Biochemist: The target is a STAS domain-containing protein from Halomonadaceae, possibly just one domain of it: MTTLLSMPQVSLIAQPCALAVQGDLNVNAAAELAAAGVKWLESSRLADVVLDFSGVTKASSAAISVLFEWLRACHSLGIVVTSIALSTPLERLTSLAELDALIGSPNAEA

The starting binder is a nanobody: QVQLVESGGGLVQAGGSLRLSCAASGSISTYLRVGWYRQAPGKQRELVAAILIGGRIYYADSVKGRFTLSRDNAKNTVYLQMNSLKPEDTAVYYCNVKYLENYWGQGTQVTVSS

In silico complex, binder last:
Amino acid sequence: MTTLLSMPQVSLIAQPCALAVQGDLNVNAAAELAAAGVKWLESSRLADVVLDFSGVTKASSAAISVLFEWLRACHSLGIVVTSIALSTPLERLTSLAELDALIGSPNAEA
Amino acid sequence: QVQLVESGGGLVQAGGSLRLSCAASGSISTYLRVGWYRQAPGKQRELVAAILIGGRIYYADSVKGRFTLSRDNAKNTVYLQMNSLKPEDTAVYYCNVKYLENYWGQGTQVTVSS
């Protein structure tokens, strides 16, 4: 377990096959956390990884943006994301945003 | 490249059941957003059920309580169990997997006769 980034309200922690966020992932922290996670993924040489946002204390669009930046990085690097864990407030926010997009655009470009 | 293969469609009497399967080939991250859409003739494609990021499952009101969506990650396969089928469920059913790009199956016909 290795702390990759420690900020006043949020930490980024690496485990053997997991990248974990704990605390308040707000807009002020998002860019730095995203970059640190991407850098770790690039150097990791992992075949697969867990993205663990279960420790994120508040729902925010910044946290969703960081999640998707890491998903893009894993895709580019050929790393399979085996699980995404979301905290309850974050799960609630992502579900609402996804449903709006899915229901509103049933014939989106395939 | 990912390919999706749907199976399990067919002709069934009203009140009957069918189980649709969608198997993904290729190496992809765990299904981020996996679902079933359906399209009846002359209508727009509509969302039937989906597994959202984080694992929550959504059902359209017209199928809630009758359809069950489940996933078997070991087999890279998603299932739609359809019970208490009605003629208005008649449609081509499409499997959709969304990652950075959309992947669609070619569809499987479900026909419910009265």

With residues numbered sequentially along each chain, how does it sit?

Structural biologist: The binder's CDR1 hydrogen-bonds to the backbone of the target's Val81 and Thr82. CDR2 lies against target Phe68, Ile84 and a helical stretch including Ser95, Glu98 and Leu99. CDR3 meets Leu71, Arg72 and His75 on another helix, while the framework reaches Leu102, Pro106 and Ala110. All these structures and binding outcomes are computed predictions, with nothing measured.

Biochemist: The binder's Ser29 rests on target Val81 and hydrogen-bonds to its backbone. Is predicted binding preserved, improved or reduced following S29G?

Structural biologist: Preserved. Glycine only grazes Val81, so the serine's contacts seem to matter little here. With no clear gain, the starting design remains the running best.

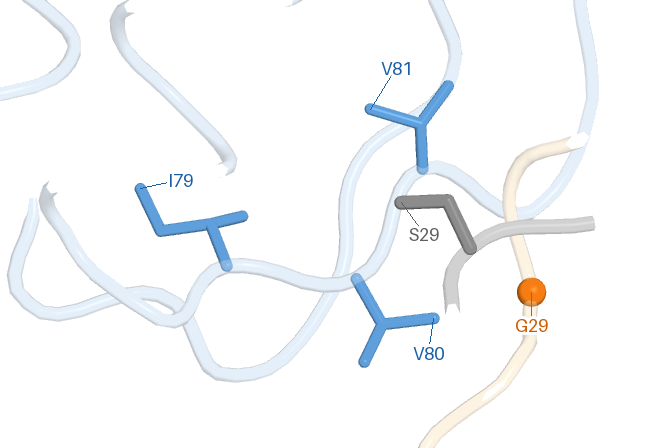
S29G beside target Val80 and Val81, with the old side chain gray, the new one orange and the target's residues blue. Here and below, any dashes link polar atoms that lie close in one sampled model; some don't hold up in repeat predictions, and the text doesn't count them.

Biochemist: The binder's Arg33 touches target Leu102, and its Leu100 lies against Arg72 and His75. Does R33A+L100F strengthen the modelled hold?

Structural biologist: Yes, it strengthens predicted binding and becomes the running best. Ala33 still touches Leu102, and Phe100 adds Leu71 to its contacts. The binder's Leu32 also gains Phe68, though Thr30 and Tyr99 each lose a hydrogen bond to the target's backbone. A ring may cover that helix better, and alanine may suit a leucine neighbour better than charged arginine, but neither mutation can be credited alone.

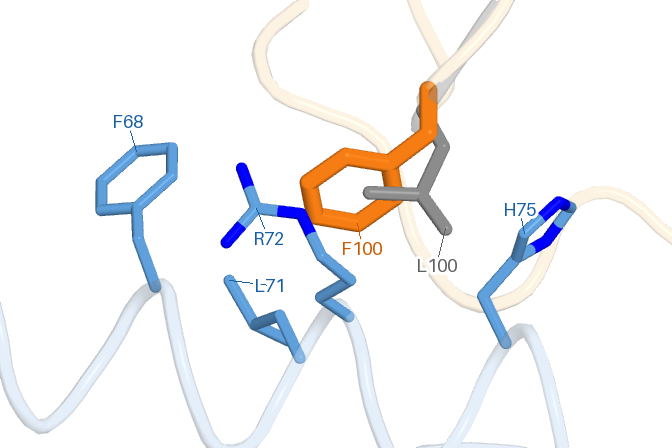
L100F with target Phe68, Leu71, Arg72 and His75.

Biochemist: Take those same residues, Ala33 on target Leu102 and Phe100 on Leu71, Arg72 and His75. True or false: compared with the running best, A33K+F100Q changes predicted binding very little.

Structural biologist: False; it deteriorates sharply, and no reliable complex emerges. Putting a charge beside Leu102 and replacing a ring with a polar amide could each spoil hydrophobic packing.

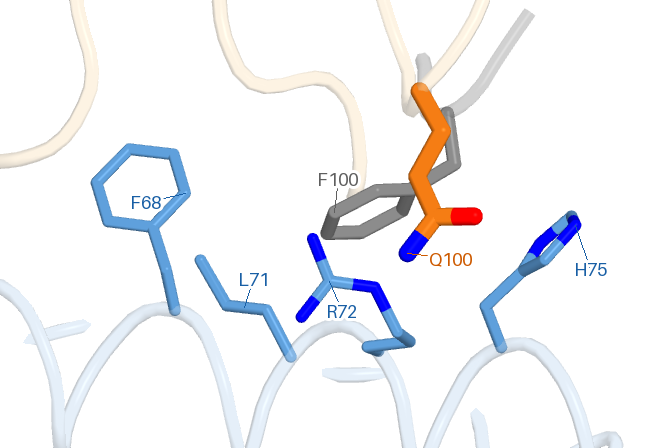
F100Q laid onto the earlier design's pose, with target Phe68, Leu71, Arg72 and His75.

Biochemist: The binder's Arg56 brushes target Glu91 and Ser95, while Tyr99 lies on His75 and hydrogen-bonds to it. What is predicted for binding after R56P+Y99R?

Structural biologist: It is greatly reduced, with no dependable placement of the binder. Proline may distort CDR2, or arginine may be a poor substitute for the tyrosine ring; the pair doesn't tell us which.

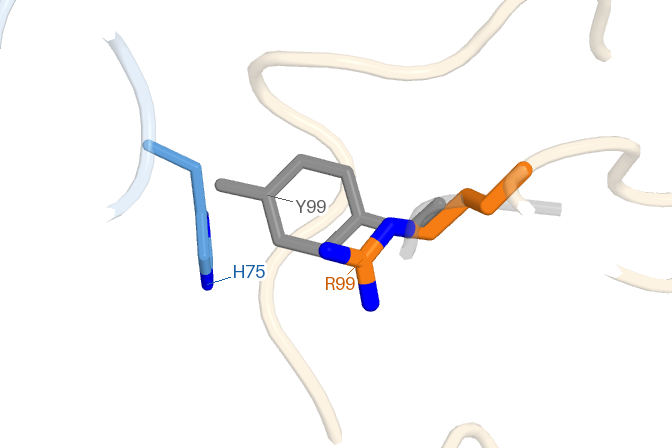
Y99R beside target His75.

Biochemist: The binder's Leu52 sits against target Ser95, Glu98 and Leu99, and Tyr99 still meets His75. Does L52M+Y99G strengthen the predicted grip?

Structural biologist: No, it gets much weaker, and the docking becomes uncertain. Glycine removes the ring altogether, while methionine trades a branched side chain for a more flexible one. Either could be responsible.

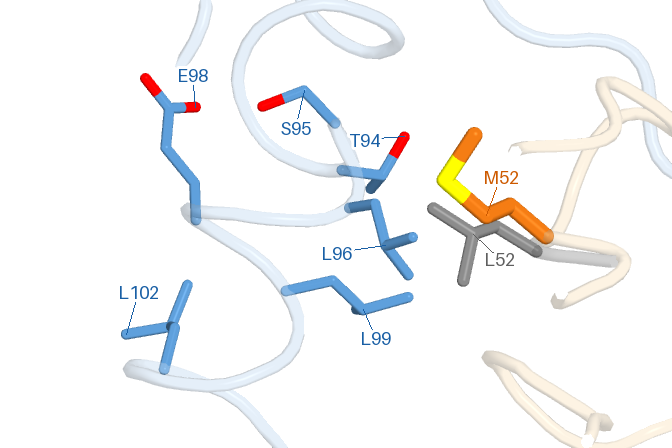
L52M with target Ser95, Glu98, Leu99 and Leu102.

Biochemist: The binder's Ser29 now only skims target Val80 and Val81, and Asn102 touches Glu109 and Ala110. True or false: S29W+N102V leaves modelled binding nearly unchanged.

Structural biologist: False; it deteriorates. Trp29 finds no lasting partner, and Val102 hardly reaches Glu109. The binder's Tyr31 picks up Thr82 and Ser83, but Leu32 leaves Phe68 and Ala33 leaves target Leu102. The added bulk apparently buys nothing, while packing elsewhere suffers.

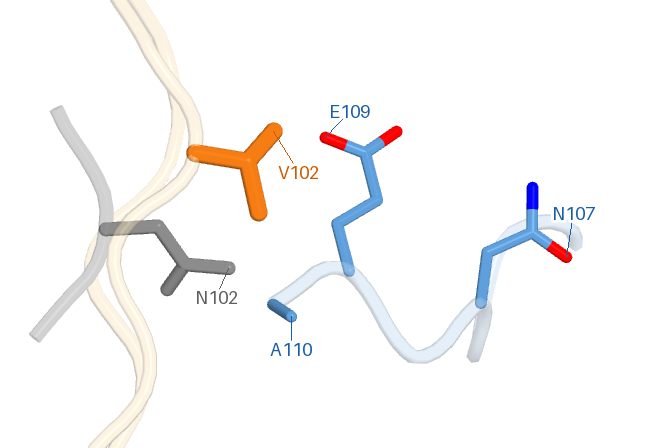
N102V with target Asn107, Glu109 and Ala110.

Biochemist: The binder's Ile53 nestles against target Phe68, Ile84 and Glu98, and its backbone hydrogen-bonds to Glu98. Is predicted binding preserved, improved or reduced following I53G?

Structural biologist: Reduced, by a lot, and no convincing pose remains. Deleting the side chain probably leaves a hydrophobic hollow empty and loosens the loop.

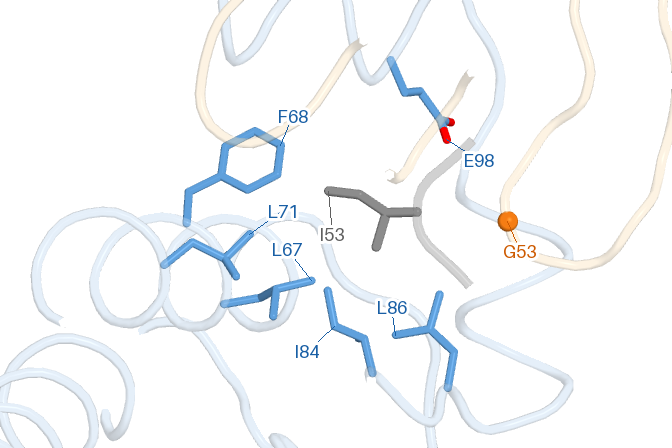
I53G with target Phe68, Ile84 and Glu98.

Biochemist: Back to the binder's Leu52, against target Ser95, Glu98 and Leu99. Does L52F strengthen the computed hold?

Structural biologist: No, it gets far weaker, and the binder has no trustworthy position. Phenylalanine is hydrophobic too, so I suspect shape matters: its rigid ring may not fit against this helix.

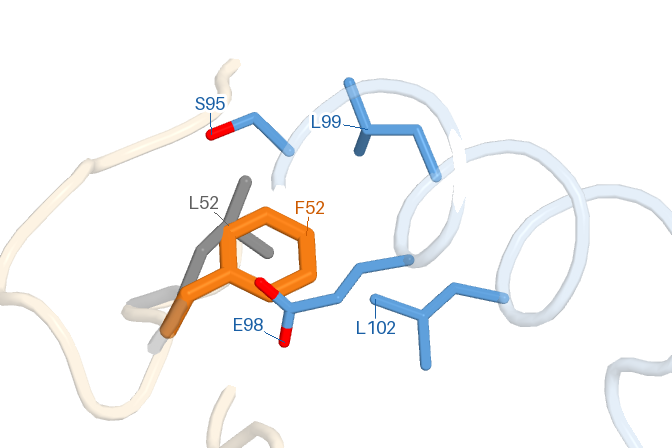
L52F laid onto the earlier design's pose, with target Ser95, Glu98, Leu99 and Leu102.

Biochemist: Next to Ile53, with its contacts to target Phe68, Ile84 and Glu98, the binder's Gly54 lightly touches Ile84 and Leu86. True or false: I53P+G54R makes little difference to predicted binding.

Structural biologist: False; it deteriorates badly, leaving no credible complex. Proline has no backbone NH to donate a hydrogen bond, and arginine adds bulk where there was none. Both could disturb this turn.

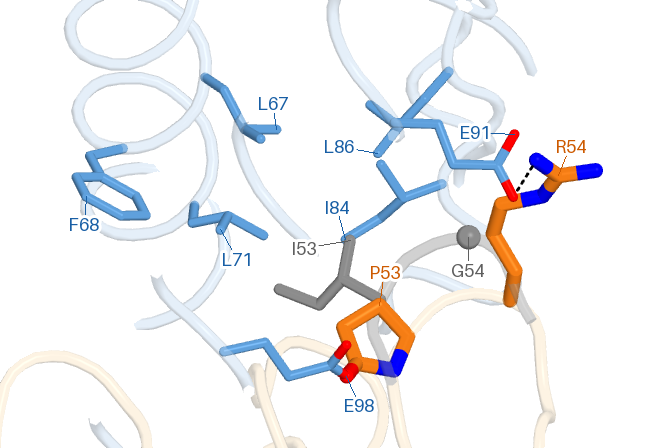
I53P+G54R with target Phe68, Ile84, Leu86, Glu91 and Glu98.

Biochemist: And I53R alone, replacing that contact with target Phe68, Ile84 and Glu98? Is expected binding preserved, improved or reduced?

Structural biologist: Steeply reduced, again without a reliable pose. Although Glu98 offers an opposite charge, the hollow is largely hydrophobic and probably accommodates a long, charged side chain poorly.

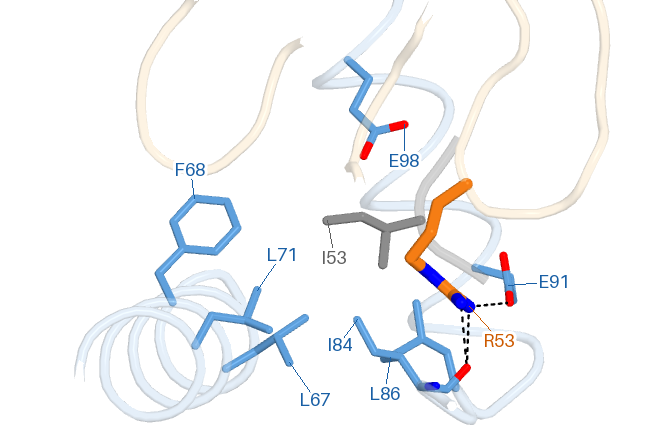
I53R with target Phe68, Ile84, Glu91 and Glu98.

Biochemist: Does G54D, at the binder glycine that skims target Ile84 and Leu86, strengthen predicted binding?

Structural biologist: No, it gets weaker. Asp54 lands near the target's Glu91, and the binder shifts. Its Leu52 moves off Glu98 and onto Leu96, while Ala33 and Tyr37 lose contacts with Leu102. Repulsion between the two acids is a plausible cause, as is the loss of glycine's flexibility.

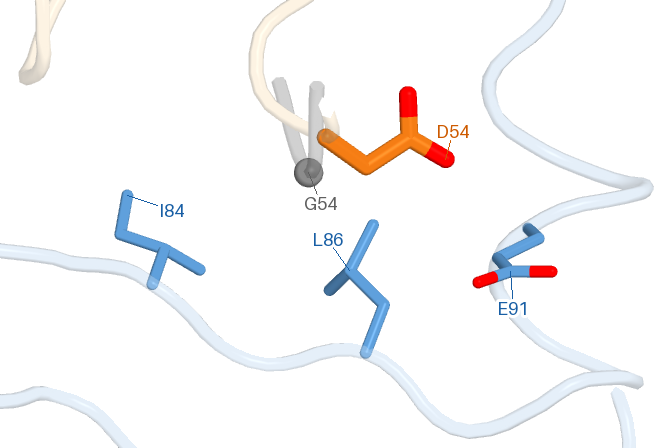
G54D with target Ile84, Leu86 and Glu91.

Biochemist: True or false: I53F, at the isoleucine touching target Phe68, Ile84 and Glu98, changes modelled binding very little.

Structural biologist: False; it deteriorates greatly. The ring keeps Ile84 and reaches Leu86 and Thr94, but loses Phe68, and the backbone hydrogen bond moves from Glu98 to Ser95. The binder's Asn102 also lets go of Glu109 and Ala110. The ring seems unable to sit where isoleucine does.

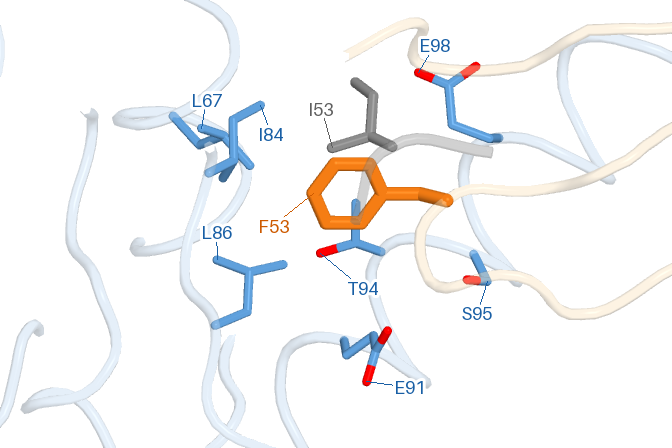
I53F with target Ile84, Leu86, Thr94, Ser95 and Glu98.

Biochemist: In CDR1, the binder's Thr30 leans on target Val81. Is predicted binding preserved, improved or reduced following T30R?

Structural biologist: Improved, and this mutant becomes the running best. Yet Arg30 makes no persistent target contact. The binder's Tyr99 now packs against Glu98 and hydrogen-bonds to it, while Leu32 loses Phe68 and Asn102 loses Glu109 and Ala110. Any benefit looks indirect, and the contacts don't explain how it arises.

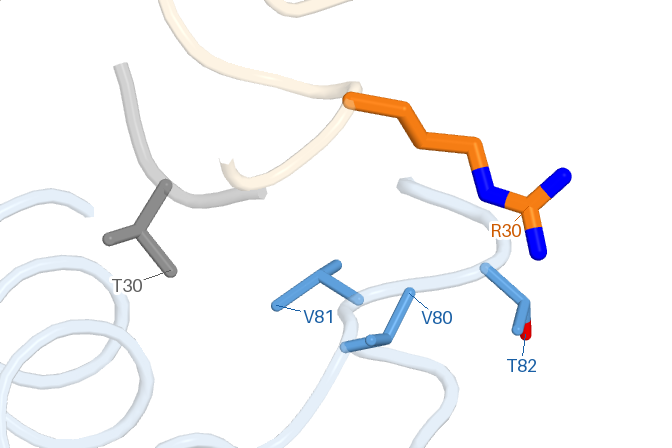
T30R, with the old binder laid onto the new pose, beside target Val80, Val81 and Thr82.

Biochemist: So the binder's Tyr99 now touches target Phe68 and Glu98, with that hydrogen bond. Does Y99W strengthen the predicted hold?

Structural biologist: No, it gets much weaker. Trp99 rests on Leu71 instead, the binder shifts, and its Tyr37 loses a hydrogen bond to the backbone of target Leu102. Tryptophan is larger and lacks the hydroxyl, so being aromatic is apparently not enough.

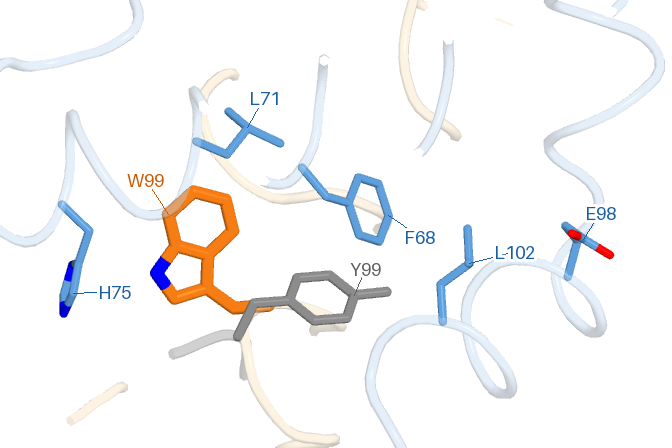
Y99W with target Phe68, Leu71, Glu98 and Leu102.

Biochemist: With Arg30 in place, the binder's Ile53 still contacts target Phe68, Ile84 and Glu98. True or false: I53F changes this design's predicted binding very little.

Structural biologist: False; it again deteriorates sharply. The backbone bond to Glu98 survives, and the ring touches Leu67, Ile84, Leu86, Glu91 and Thr94. But it misses Phe68 again, and the binder's Arg56 loses a salt bridge to Glu91 and a hydrogen bond to Ser95. Touching more residues seems not to compensate for a poorer fit.

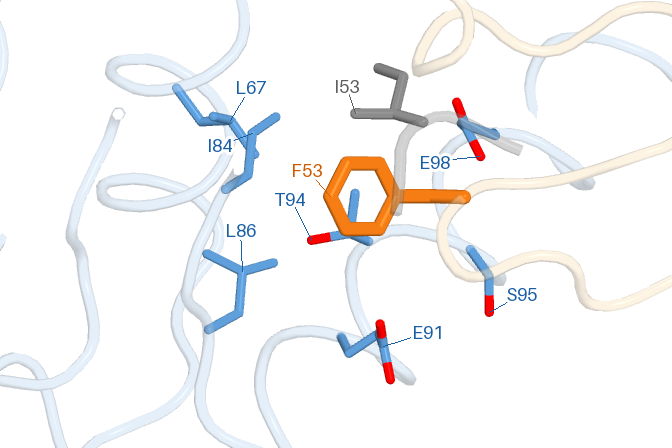
I53F in the Arg30 design, with target Leu67, Ile84, Leu86, Glu91, Thr94 and Glu98.

Biochemist: What does L52S, at the binder leucine against target Ser95, Glu98 and Leu99, do to computed binding?

Structural biologist: It reduces it greatly, and no well-defined complex is found. Small, polar serine probably cannot supply the packing. Together with the phenylalanine result, that suggests a need for leucine's size and shape.

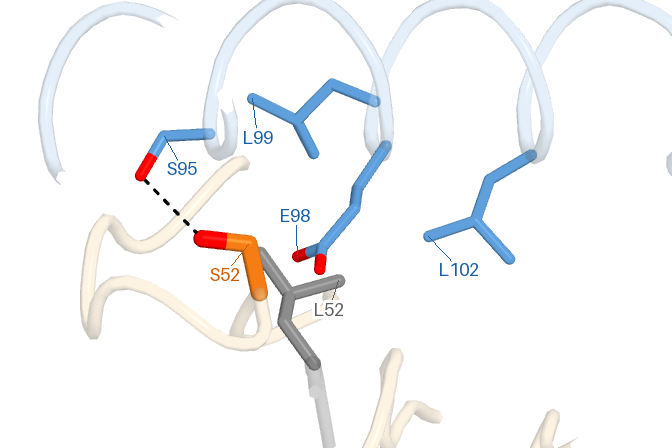
L52S with target Ser95, Glu98, Leu99 and Leu102.

Biochemist: The binder's Tyr31 has no consistent contact with the target. Does Y31G strengthen predicted binding?

Structural biologist: Yes, it strengthens it, giving a new running best. Gly31 only brushes Leu71, Val81 and Ile84, but its neighbours engage. Ser29 hydrogen-bonds to the backbone of Val81, and Arg30 packs against that valine and pairs with it backbone to backbone. Removing the ring probably lets CDR1 settle onto the target's loop.

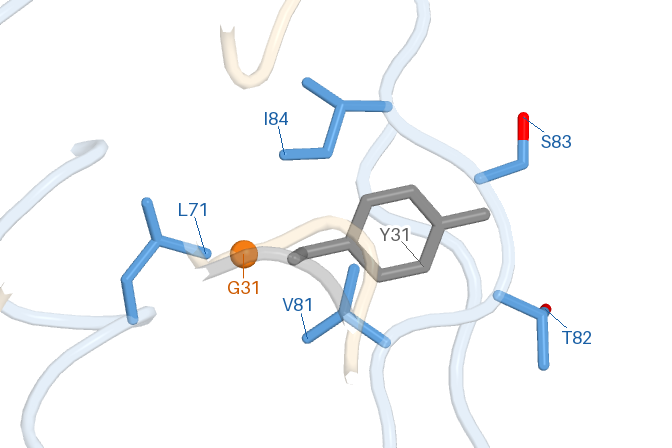
Y31G with target Leu71, Val81, Thr82 and Ile84.

Biochemist: Which design is best overall?

Structural biologist: That one, carrying T30R+Y31G+R33A+L100F. It has a confidently modelled interface and is predicted to bind far better than the start: QVQLVESGGGLVQAGGSLRLSCAASGSISRGLAVGWYRQAPGKQRELVAAILIGGRIYYADSVKGRFTLSRDNAKNTVYLQMNSLKPEDTAVYYCNVKYFENYWGQGTQVTVSS

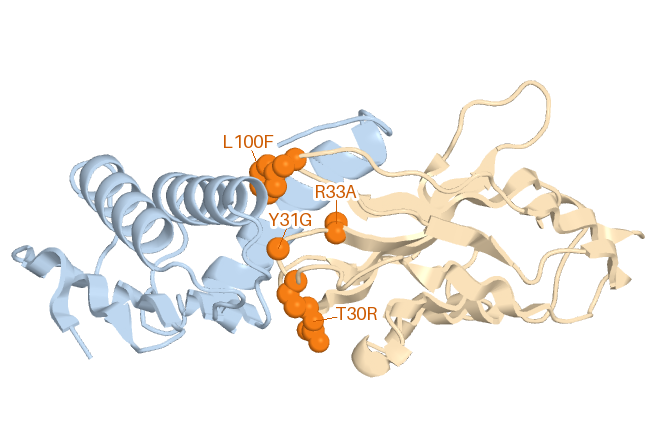
The whole final complex, target pale blue and binder pale orange, with side chains that differ from the start as orange spheres.

Biochemist: What does this target want from a binder?

Structural biologist: The predictions favor closely fitted aliphatic side chains in CDR2: Leu52 against target Ser95, Glu98 and Leu99, and Ile53 between Phe68 and Ile84, with its backbone bonded to Glu98. Nearby, they favor keeping Gly54, with Arg56 paired to the target's Glu91.

In CDR3, they favor Tyr99, which packs on Phe68 and hydrogen-bonds to Glu98. Phe100 along the target's Leu71, Arg72 and His75 and a small Ala33 beside its Leu102 are favored as a pair. In CDR1, they favor Arg30 with glycine at 31, which seems to let the loop reach the backbone of Val81.

The things to avoid are aromatic rings or much smaller residues at 52 and 53, arginine at 53, an acid at 54 near Glu91, and tryptophan at 99. Where the binder already fits closely, the predictions favor keeping its shape over adding bulk.